# Side-chain swaps in a nanobody against a MazZ domain-containing protein

The target is a dATP/dGTP diphosphohydrolase MazZ domain-containing protein from Gammaproteobacteria.

Target sequence: MMREDTYPGLEADDFGGMTPIGNTIRDAWAFGLLPEGETCGGWTLRALQRVHEQVVAVWEDCEYDTARLPAEWRAAHERIHMAAIARALELGWKPEERELPPVPKPGGRD

Starting nanobody, numbered sequentially along the chain: EVQLVESGGGLVQAGGSLRLSCAASGFTDETLVEYWYRQAPGKEREWVAAINMKDGTRYADSVKGRFTISRDNSKNTVYLQMNSLKPEDTAVYYCNVFALEGGSDPEDYWGQGTQVTVSS

The two are predicted to dock like this:
């Protein structure tokens, strides 16, 4: 049986992909795991999970610190995400109207 | 390593003004929204103001017209200009940055807070 759960592509996703899947795809562009501009339309969620695992491996290698990325990937990451955010804002995305962040726990450490 | 440091708090008489600063360091990628929150003794932390990356602003009703959020990207600093201060504005003021700085999803980063006390 063919898998029936597929991703509609970045262009059909909220505000051009301001979602966890869209964020993953753009990181995959920046890290050379997908060709830049690949919107993943029609991809199975299983295939996207494989991409996600590759993206997570990159973040784990740099201890989730963007400054530790190789210089070329860090530059691509900044450029790609800045462009996506600018387009999302043009489409009416208002990140300042999101649900307000949780209050930090009293007495928490690190 | 991301750090946010608030400054500019202090004691001021009602009707006075203060300008708070939030100096950001260690961010290498996009900040999406920058906020000011405050927490008065015995109360929950409440939102005060927000500024997005295109300088769009929002304010809580209780401060609208009296407070102004602004940003100086050359200094990586966000400001809260507080005018016509009232004793009810007494609180610890916190900056918060919602940013994509590690991992694929944006996260919230908090400063340590600065005390503002408005006397009658």
């Amino acid at each position: 049986m063919m898998r029936e759960d597929t991703y509609p592509g970045l262009e059909a996703d909220d505000f051009g992909g301001m979602t966890p899947i869209g964020n993953t795809i753009r990181d995959a562009w920046a890290f050379g795991l997908l060709p830049e501009g690949e919107t993943c339309g029609g991809w199975t969620l299983r295939a996207l999970q494989r991409v996600h695992e590759q993206v997570v491996a990159v973040w784990e290698d740099c201890e989730y610190d963007t400054a530790r990325l190789p210089a070329e990937w860090r530059a691509a990451h900044e450029r790609i995400h800045m462009a996506a955010i600018a387009r999302a804002l043009e489409l009416g995305w208002k990140p300042e109207e999101r649900e307000l962040p949780p209050v930090p726990k009293p007495g928490g450490r690190d | 390593e991301v750090q946010l440091v608030e400054s500019g708090g202090g004691l001021v008489q009602a009707g006075g003004s203060l300008r708070l600063s939030c100096a950001a360091s260690g961010f290498t990628d996009e900040t999406l929204v920058e906020y000011w929150y405050r927490q008065a003794p015995g109360k929950e932390r409440e939102w005060v103001a927000a500024i997005n990356m295109k300088d769009g602003t929002r304010y809580a009703d209780s401060v609208k017209g009296r407070f102004t959020i602004s940003r100086d990207n050359s200094k990586n600093t966000v400001y809260l200009q507080m005018n016509s201060l009232k004793p009810e504005d007494t609180a610890v003021y916190y900056c918060n940055v919602f940013a994509l700085e590690g991992g694929s999803d944006p996260e919230d980063y908090w400063g340590q807070g600065t005390q503002v006390t408005v006397s009658s």

All structures here are predicted, and every outcome is a computed assessment of the interface rather than a measurement.

## Round 1: Phe98Arg

Phe98Arg, in CDR3, scores far below the starting design. The phenylalanine rests against target Arg98, whereas the variant cannot be placed on the target with confidence. Setting one positive charge beside another is a plausible cause.

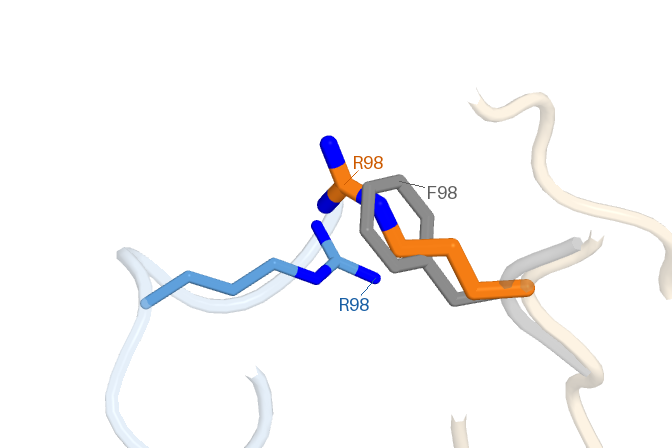
Phe98Arg overlaid on the earlier pose near target Arg98, with the old side chain gray, the new one orange and the target blue. Here and below, any dashes link polar atoms that lie close in one sampled model; the discussion ignores those that don't recur across predictions.

## Round 2: Phe98Trp

Phe98Trp comes out ahead in the prediction and becomes the incumbent. The tryptophan keeps the contact with target Arg98 and also reaches target Trp93. An aromatic face suits an arginine neighbour, and the added ring-to-ring contact may explain the gain in this background.

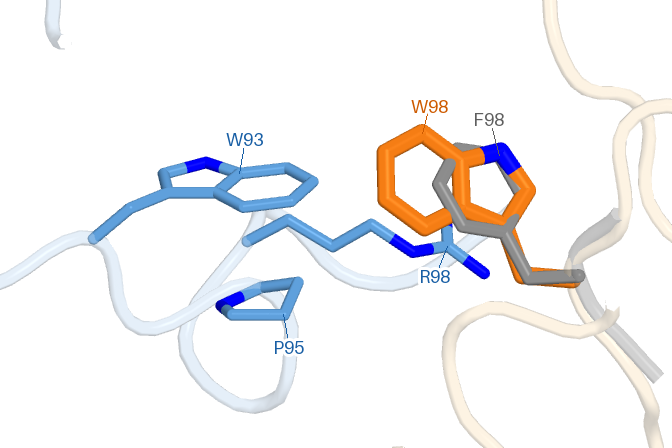
Phe98Trp with target Trp93, Pro95 and Arg98.

## Round 3: Ser104Thr

Ser104Thr, in CDR3, scores level with the incumbent and is not retained. Both residues hydrogen-bond to target Asp27 and Trp59 and lie against target Asn23. Threonine adds packing on target Thr24 and Asp27 but lacks serine's backbone hydrogen bond to Asn23. The shared hydroxyl probably makes them interchangeable.

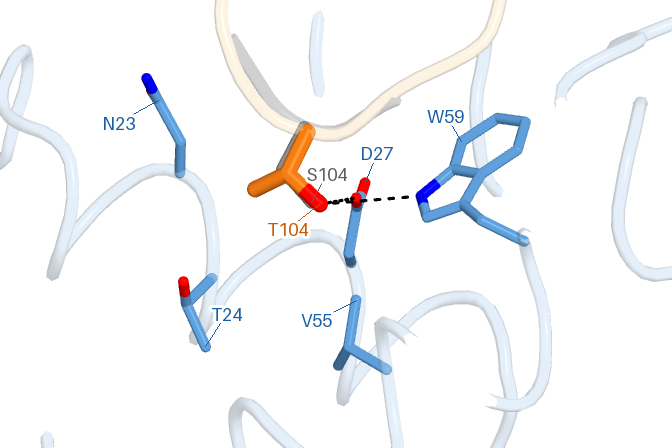
Ser104Thr with target Asn23, Thr24, Asp27 and Trp59.

## Round 4: Gly103Tyr/Ser104His

Gly103Tyr/Ser104His is predicted to be severely damaging, and yields no reliable pose. In the incumbent, Gly103 only grazes target Asp27, Trp59 and Tyr64, while Ser104 bonds to the first two. Two rings may be too bulky for this stretch of CDR3, although their effects cannot be separated.

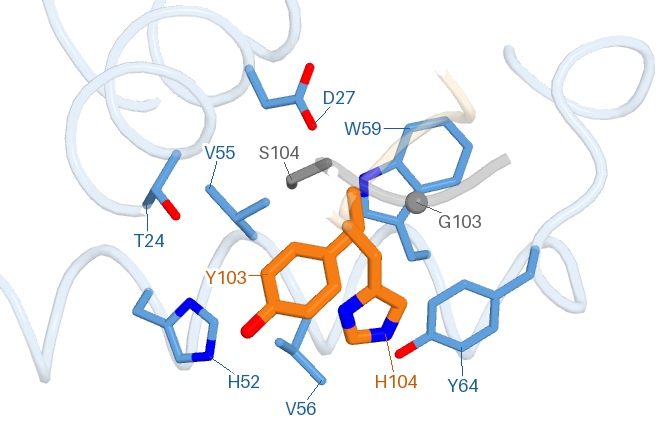
Gly103Tyr/Ser104His superimposed on the earlier pose, near target Asp27, Trp59 and Tyr64.

## Round 5: Thr31Ile/Lys54Arg

With Thr31Ile/Lys54Arg the modelled interface improves, and both swaps are carried forward. Position 31 in CDR1 has no consistent target contact before or after, and Arg54 in CDR2 lies against target Leu89 as the lysine did. Binder Tyr37 and Arg45 lose packing on target Pro101 and Pro104 respectively, and Ser104 loses its backbone bond to target Asn23. The contacts do not explain the gain.

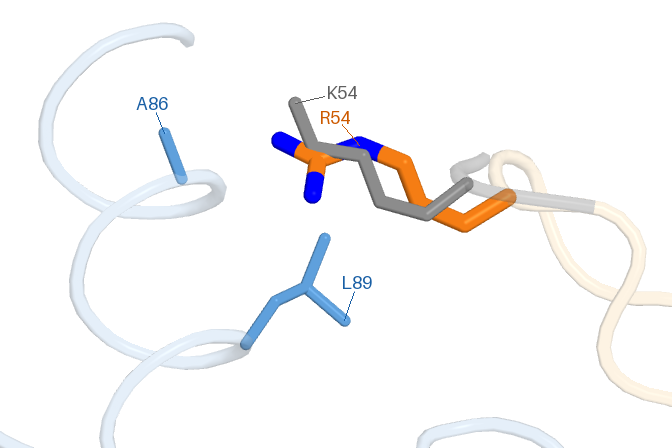
Lys54Arg with target Ala86 and Leu89.

## Round 6: Glu30Ile/Met53Leu

Glu30Ile/Met53Leu is superior by the score and becomes the incumbent. In CDR1, the glutamate packed against target Met82 alone, whereas isoleucine covers His81, Met82 and Ile85. In CDR2, Leu53 keeps methionine's contact with target Ile85 but gives up Leu89. Binder Asp29 also gains a hydrogen bond to target Thr66, and Ser104 packs against target Asp27. Replacing a charge with hydrocarbon on this largely nonpolar helix face is a reasonable explanation, but neither swap is tested alone.

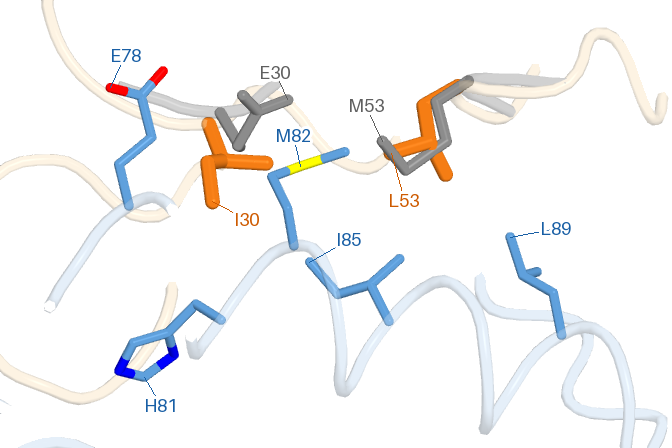
Glu30Ile/Met53Leu with target His81, Met82, Ile85 and Leu89.

## Round 7: Asp29Leu/Trp98Phe

Asp29Leu/Trp98Phe falls far behind in the prediction. Asp29, in CDR1, hydrogen-bonds to target Thr66 and His77; leucine cannot, and finds no lasting contact. The neighbouring Ile30 loses target Met82 and Ile85, suggesting that the aspartate helps seat the loop. Binder Phe98 keeps target Arg98 but not Trp93, which binder Leu32 now touches.

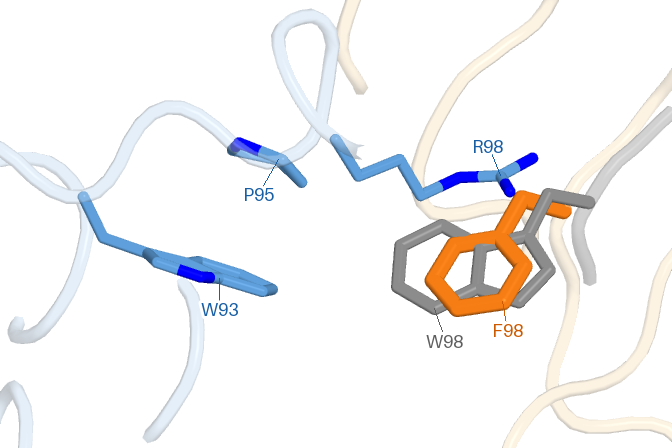
Trp98Phe, from the double swap, with target Trp93, Pro95 and Arg98.

## Round 8: Trp98Phe

Trp98Phe alone is predicted to be tolerated, with no clear change, and the incumbent keeps its tryptophan. Phenylalanine again retains target Arg98 and loses Trp93, while binder Leu32 picks up the Trp93 contact, perhaps compensating. The advantage of tryptophan therefore seems to depend on the background. This result also points to Asp29Leu as the main cause of the previous round's drop.

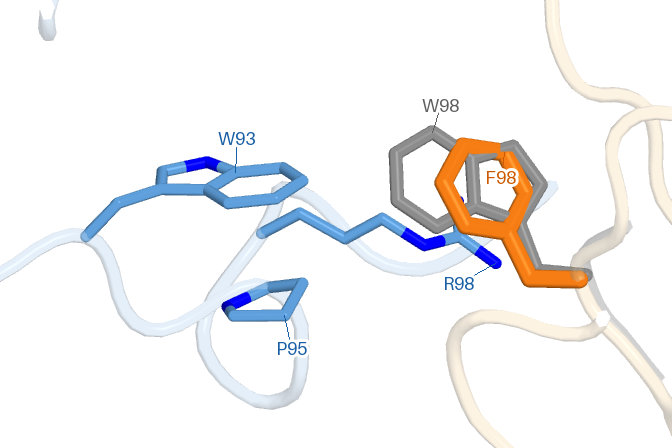
Trp98Phe on its own, with target Trp93, Pro95 and Arg98.

## Round 9: Thr28Ser

Thr28Ser leaves the modelled interface essentially unchanged and is not adopted. This CDR1 threonine brushes target Thr66, and serine brushes Thr66 and Ala67. At so peripheral a position, the methyl group appears dispensable.

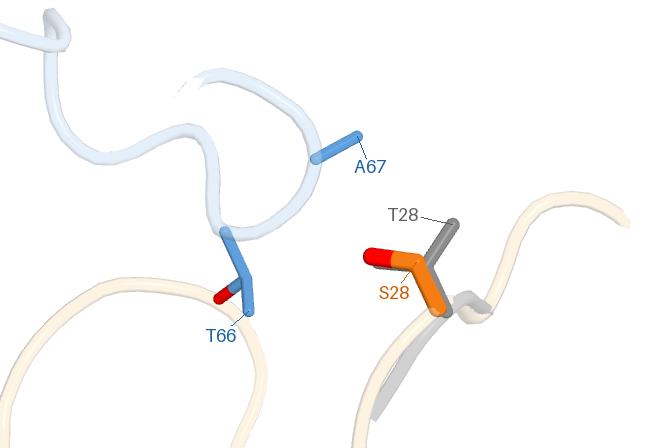
Thr28Ser with target Thr66 and Ala67.

## Round 10: Thr57Asn/Ser104Asp

Thr57Asn/Ser104Asp scores below the incumbent. Position 57 in CDR2 goes from no regular contact to a faint one with target Glu96. Binder Asp104 trades serine's bonds to target Asp27 and Trp59 for bonds to Thr24, His52 and, through its own backbone, Asn23. Binder Asp105 loses its bond to that asparagine. A carboxylate is probably a poor substitute for a hydroxyl beside the acidic Asp27, though the swap is not isolated.

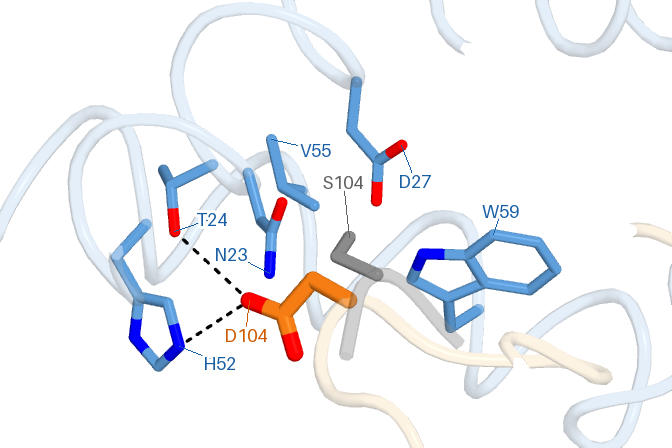
Ser104Asp with target Asn23, Thr24, Asp27, His52 and Trp59.

## Round 11: Gly102Ser/Asp105Glu

The modelled interface deteriorates with Gly102Ser/Asp105Glu, both in CDR3. Gly102 makes a backbone hydrogen bond to target Thr66. Serine instead packs against target Tyr64 and bonds to its backbone, leaving binder Glu101 to bond with Thr66. Glu105 preserves the aspartate's bond to target Asn23 and adds contact with Pro20. The new contacts bring no net benefit, possibly because the loop has shifted.

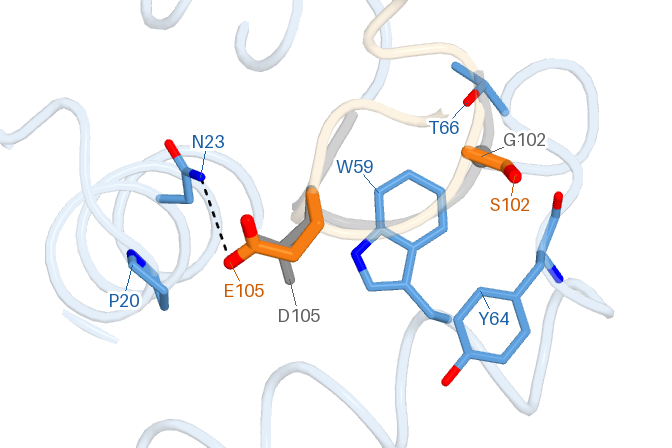
Gly102Ser/Asp105Glu with target Pro20, Asn23, Tyr64 and Thr66.

## Round 12: Asn96Thr/Gly102Asp

Asn96Thr/Gly102Asp is inferior by the score. At the base of CDR3, threonine loses asparagine's marginal contacts with target Arg98 and Pro101. Binder Asp102 only skims target Tyr64 and Asp65, and the backbone bond to Thr66 again passes to binder Glu101. Losing glycine's conformational freedom may contribute, as may the acid near Asp65.

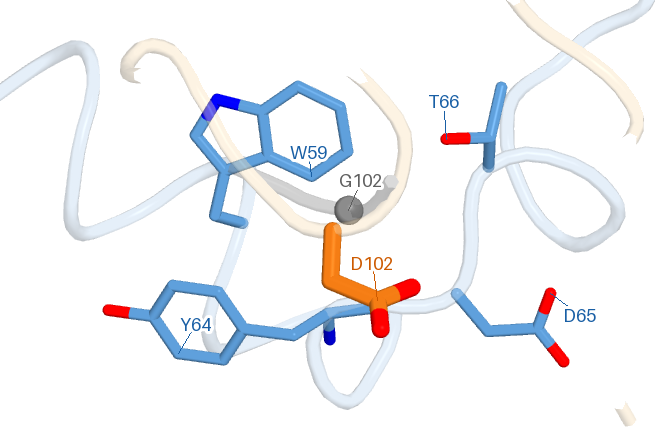
Gly102Asp with target Tyr64, Asp65 and Thr66.

## Round 13: Gly102Phe/Ser104Lys

Gly102Phe/Ser104Lys scores far below the incumbent. Binder Phe102 lies against target Trp59 and Tyr64 but forfeits the backbone bond to Thr66. Lys104 makes no stable contact, despite a charge that might complement target Asp27, and binder Asp105 loses its bond to target Asn23. The added aromatic packing apparently cannot replace the short polar links, including both of serine's.

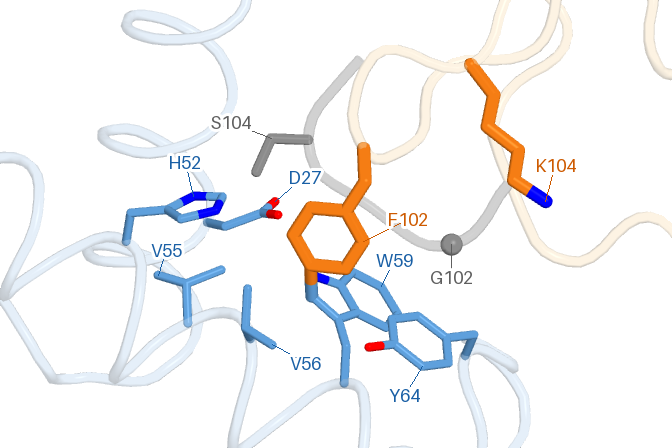
Gly102Phe/Ser104Lys, with the old binder overlaid on the new pose, near target Asp27, Trp59 and Tyr64.

## Round 14: Asn52Asp/Gly56Pro

Asn52Asp/Gly56Pro, in CDR2, comes out behind in the prediction. Asn52 hydrogen-bonds to and packs against target Glu96, whereas aspartate puts a like charge beside it. Pro56 loses glycine's slight contact with that glutamate. Binder Arg58 gains a salt bridge to Glu96, but Tyr35 stops packing on target Arg98. Repulsion is a likely contributor, and proline may also constrain the loop.

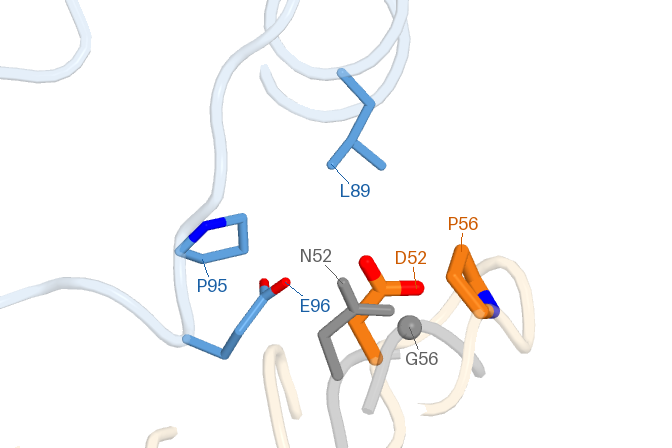
Asn52Asp/Gly56Pro with target Leu89, Pro95 and Glu96.

## Round 15: Gly102Ala/Gly103Lys

Gly102Ala/Gly103Lys is predicted to be damaging. Alanine packs against target Trp59, Tyr64 and Asp65, and lysine against Tyr64, where Gly103 made only glancing contacts. The backbone bond from binder position 102 to target Thr66 disappears, as it has with every replacement there. This suggests that the bond depends on a loop shape favored by glycine.

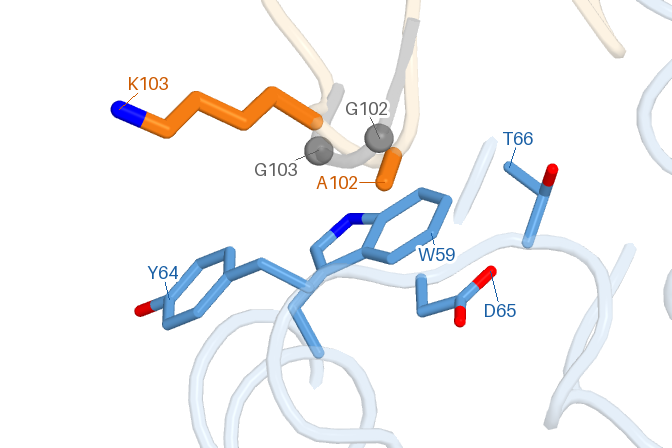
Gly102Ala/Gly103Lys with target Trp59, Tyr64, Asp65 and Thr66.

## Round 16: Glu101Ser/Asp105Pro

With Glu101Ser/Asp105Pro the modelled interface deteriorates sharply. Glu101 only lightly touches target Tyr64 and Thr66, Asp105 bonds to target Asn23, and neither replacement holds a contact. Binder Ser104 also loses its bond to target Asp27, and binder Asp29 its bond to target His77. Proline may distort CDR3 and unsettle neighbouring contacts, though the serine could share responsibility.

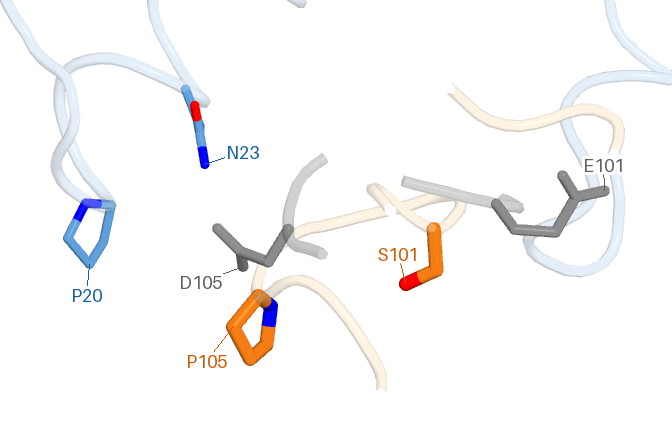
Glu101Ser/Asp105Pro with target Pro20 and Asn23.

## Round 17: Val33Pro/Asn52Tyr

Val33Pro/Asn52Tyr is far inferior by the score, and the nanobody takes a different pose. In the incumbent, Val33 of CDR1 rests on target Pro95 and Glu96, and Asn52 bonds to Glu96. Proline has no persistent contact, while tyrosine lands on target Gly32 and Leu33. The pair probably spoils the fit around Glu96, so the tyrosine's contacts reflect the altered pose.

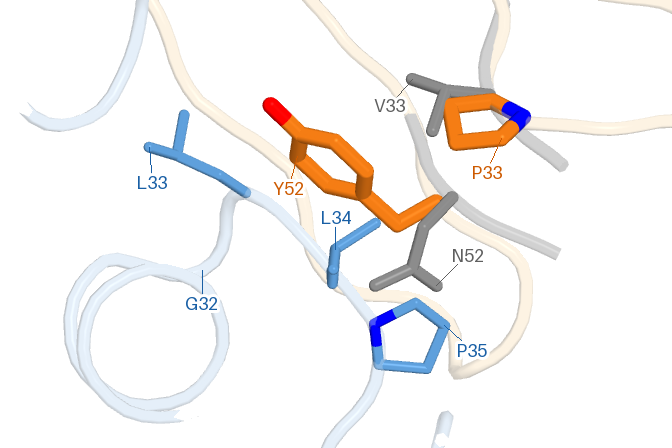
Val33Pro/Asn52Tyr, with the old binder superimposed on the new pose, near target Gly32 and Leu33.

## Round 18: Ala50Lys/Leu53Lys

Ala50Lys/Leu53Lys, in CDR2, is predicted to be highly damaging. Where alanine scarcely reaches target Glu96, Lys50 packs against it and bonds to its backbone, but binder Arg58 loses its packing on target Glu96 and Glu97. Lys53 keeps leucine's contact with target Ile85 and adds Met82. Crowding near Arg58 and a charge on the nonpolar helix face could both be costly.

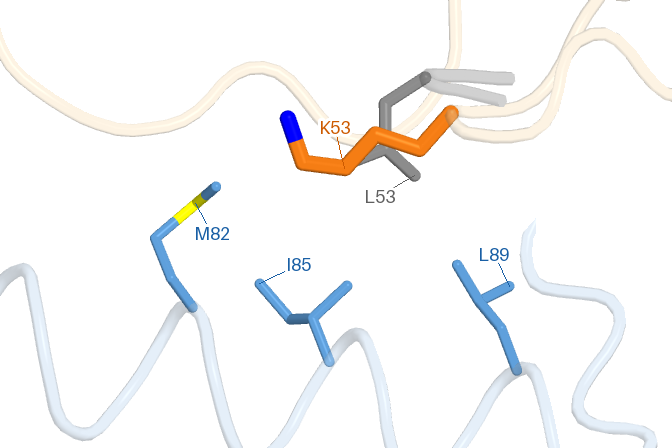
Leu53Lys with target Met82, Ile85 and Leu89.

## Round 19: Ala50Leu/Ser104Gly

Ala50Leu/Ser104Gly comes out far behind in the prediction. Leu50 presses against target Glu96, and binder Arg58 again loses target Glu97, consistent with crowding. Gly104, with no hydroxyl, gives up the bonds to target Asp27 and Trp59 and merely grazes Asn23. Binder Asp29 also loses its bond to target Thr66, and Trp98 its contact with target Trp93. Either swap could account for the drop.

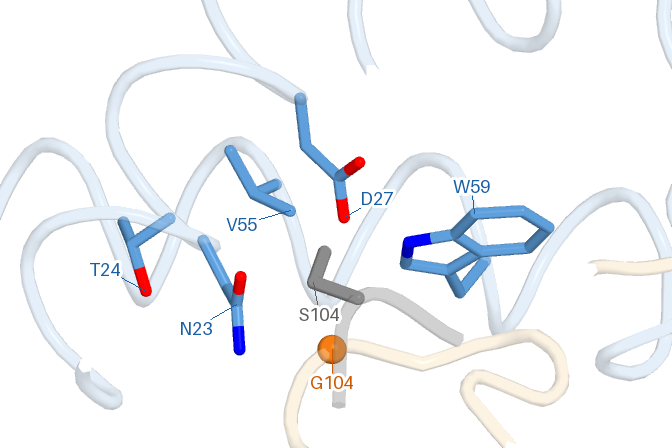
Ser104Gly with target Asn23, Asp27 and Trp59.

## What the predictions favor

The best design is the incumbent from round 6, carrying Glu30Ile/Thr31Ile/Met53Leu/Lys54Arg/Phe98Trp. It scores far above the starting nanobody, and its interface is predicted with confidence.

Final sequence: EVQLVESGGGLVQAGGSLRLSCAASGFTDIILVEYWYRQAPGKEREWVAAINLRDGTRYADSVKGRFTISRDNSKNTVYLQMNSLKPEDTAVYYCNVWALEGGSDPEDYWGQGTQVTVSS

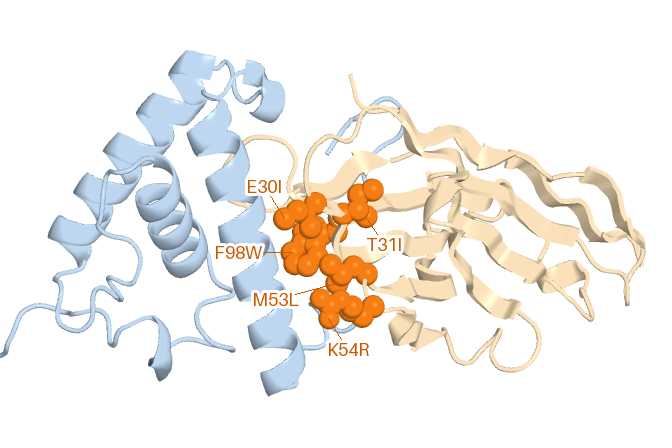
The final complex, with the target pale blue, the binder pale orange and the side chains that differ from the start as orange spheres.

Along the target helix bearing His81, Met82 and Ile85, the predictions favor hydrophobic side chains, supplied by binder Ile30, Leu32, Leu53 and Leu100. Beside this patch they favor a polar anchor, binder Asp29, bonded to target Thr66 and His77.

Target Arg98 is best met by an aromatic residue at binder position 98, either tryptophan or phenylalanine in the final background. Binder Tyr35 and Asp108 add a hydrogen bond and a salt bridge to that arginine. Target Glu96 suits the neutral donor Asn52, with compact Val33 and Ala50 nearby. Framework Tyr37, Trp47 and Trp110 cover target Pro101, Leu100 and Pro104 respectively, although none is varied here.

In CDR3, the predictions favor glycines at 102 and 103, a small hydroxyl side chain at 104 for target Asp27 and Trp59, and a partner for target Asn23 such as Asp105. Much of this rests on paired swaps, so the individual preferences are inferences.

The changes to avoid are like charges facing target Arg98 or Glu96, charge on the hydrophobic helix face, loss of the polar anchors at binder positions 29 and 104, bulk at 50, 52 or the CDR3 tip, and prolines in the contacting loops. Extra contacts tend not to help in these models when they displace existing hydrogen bonds.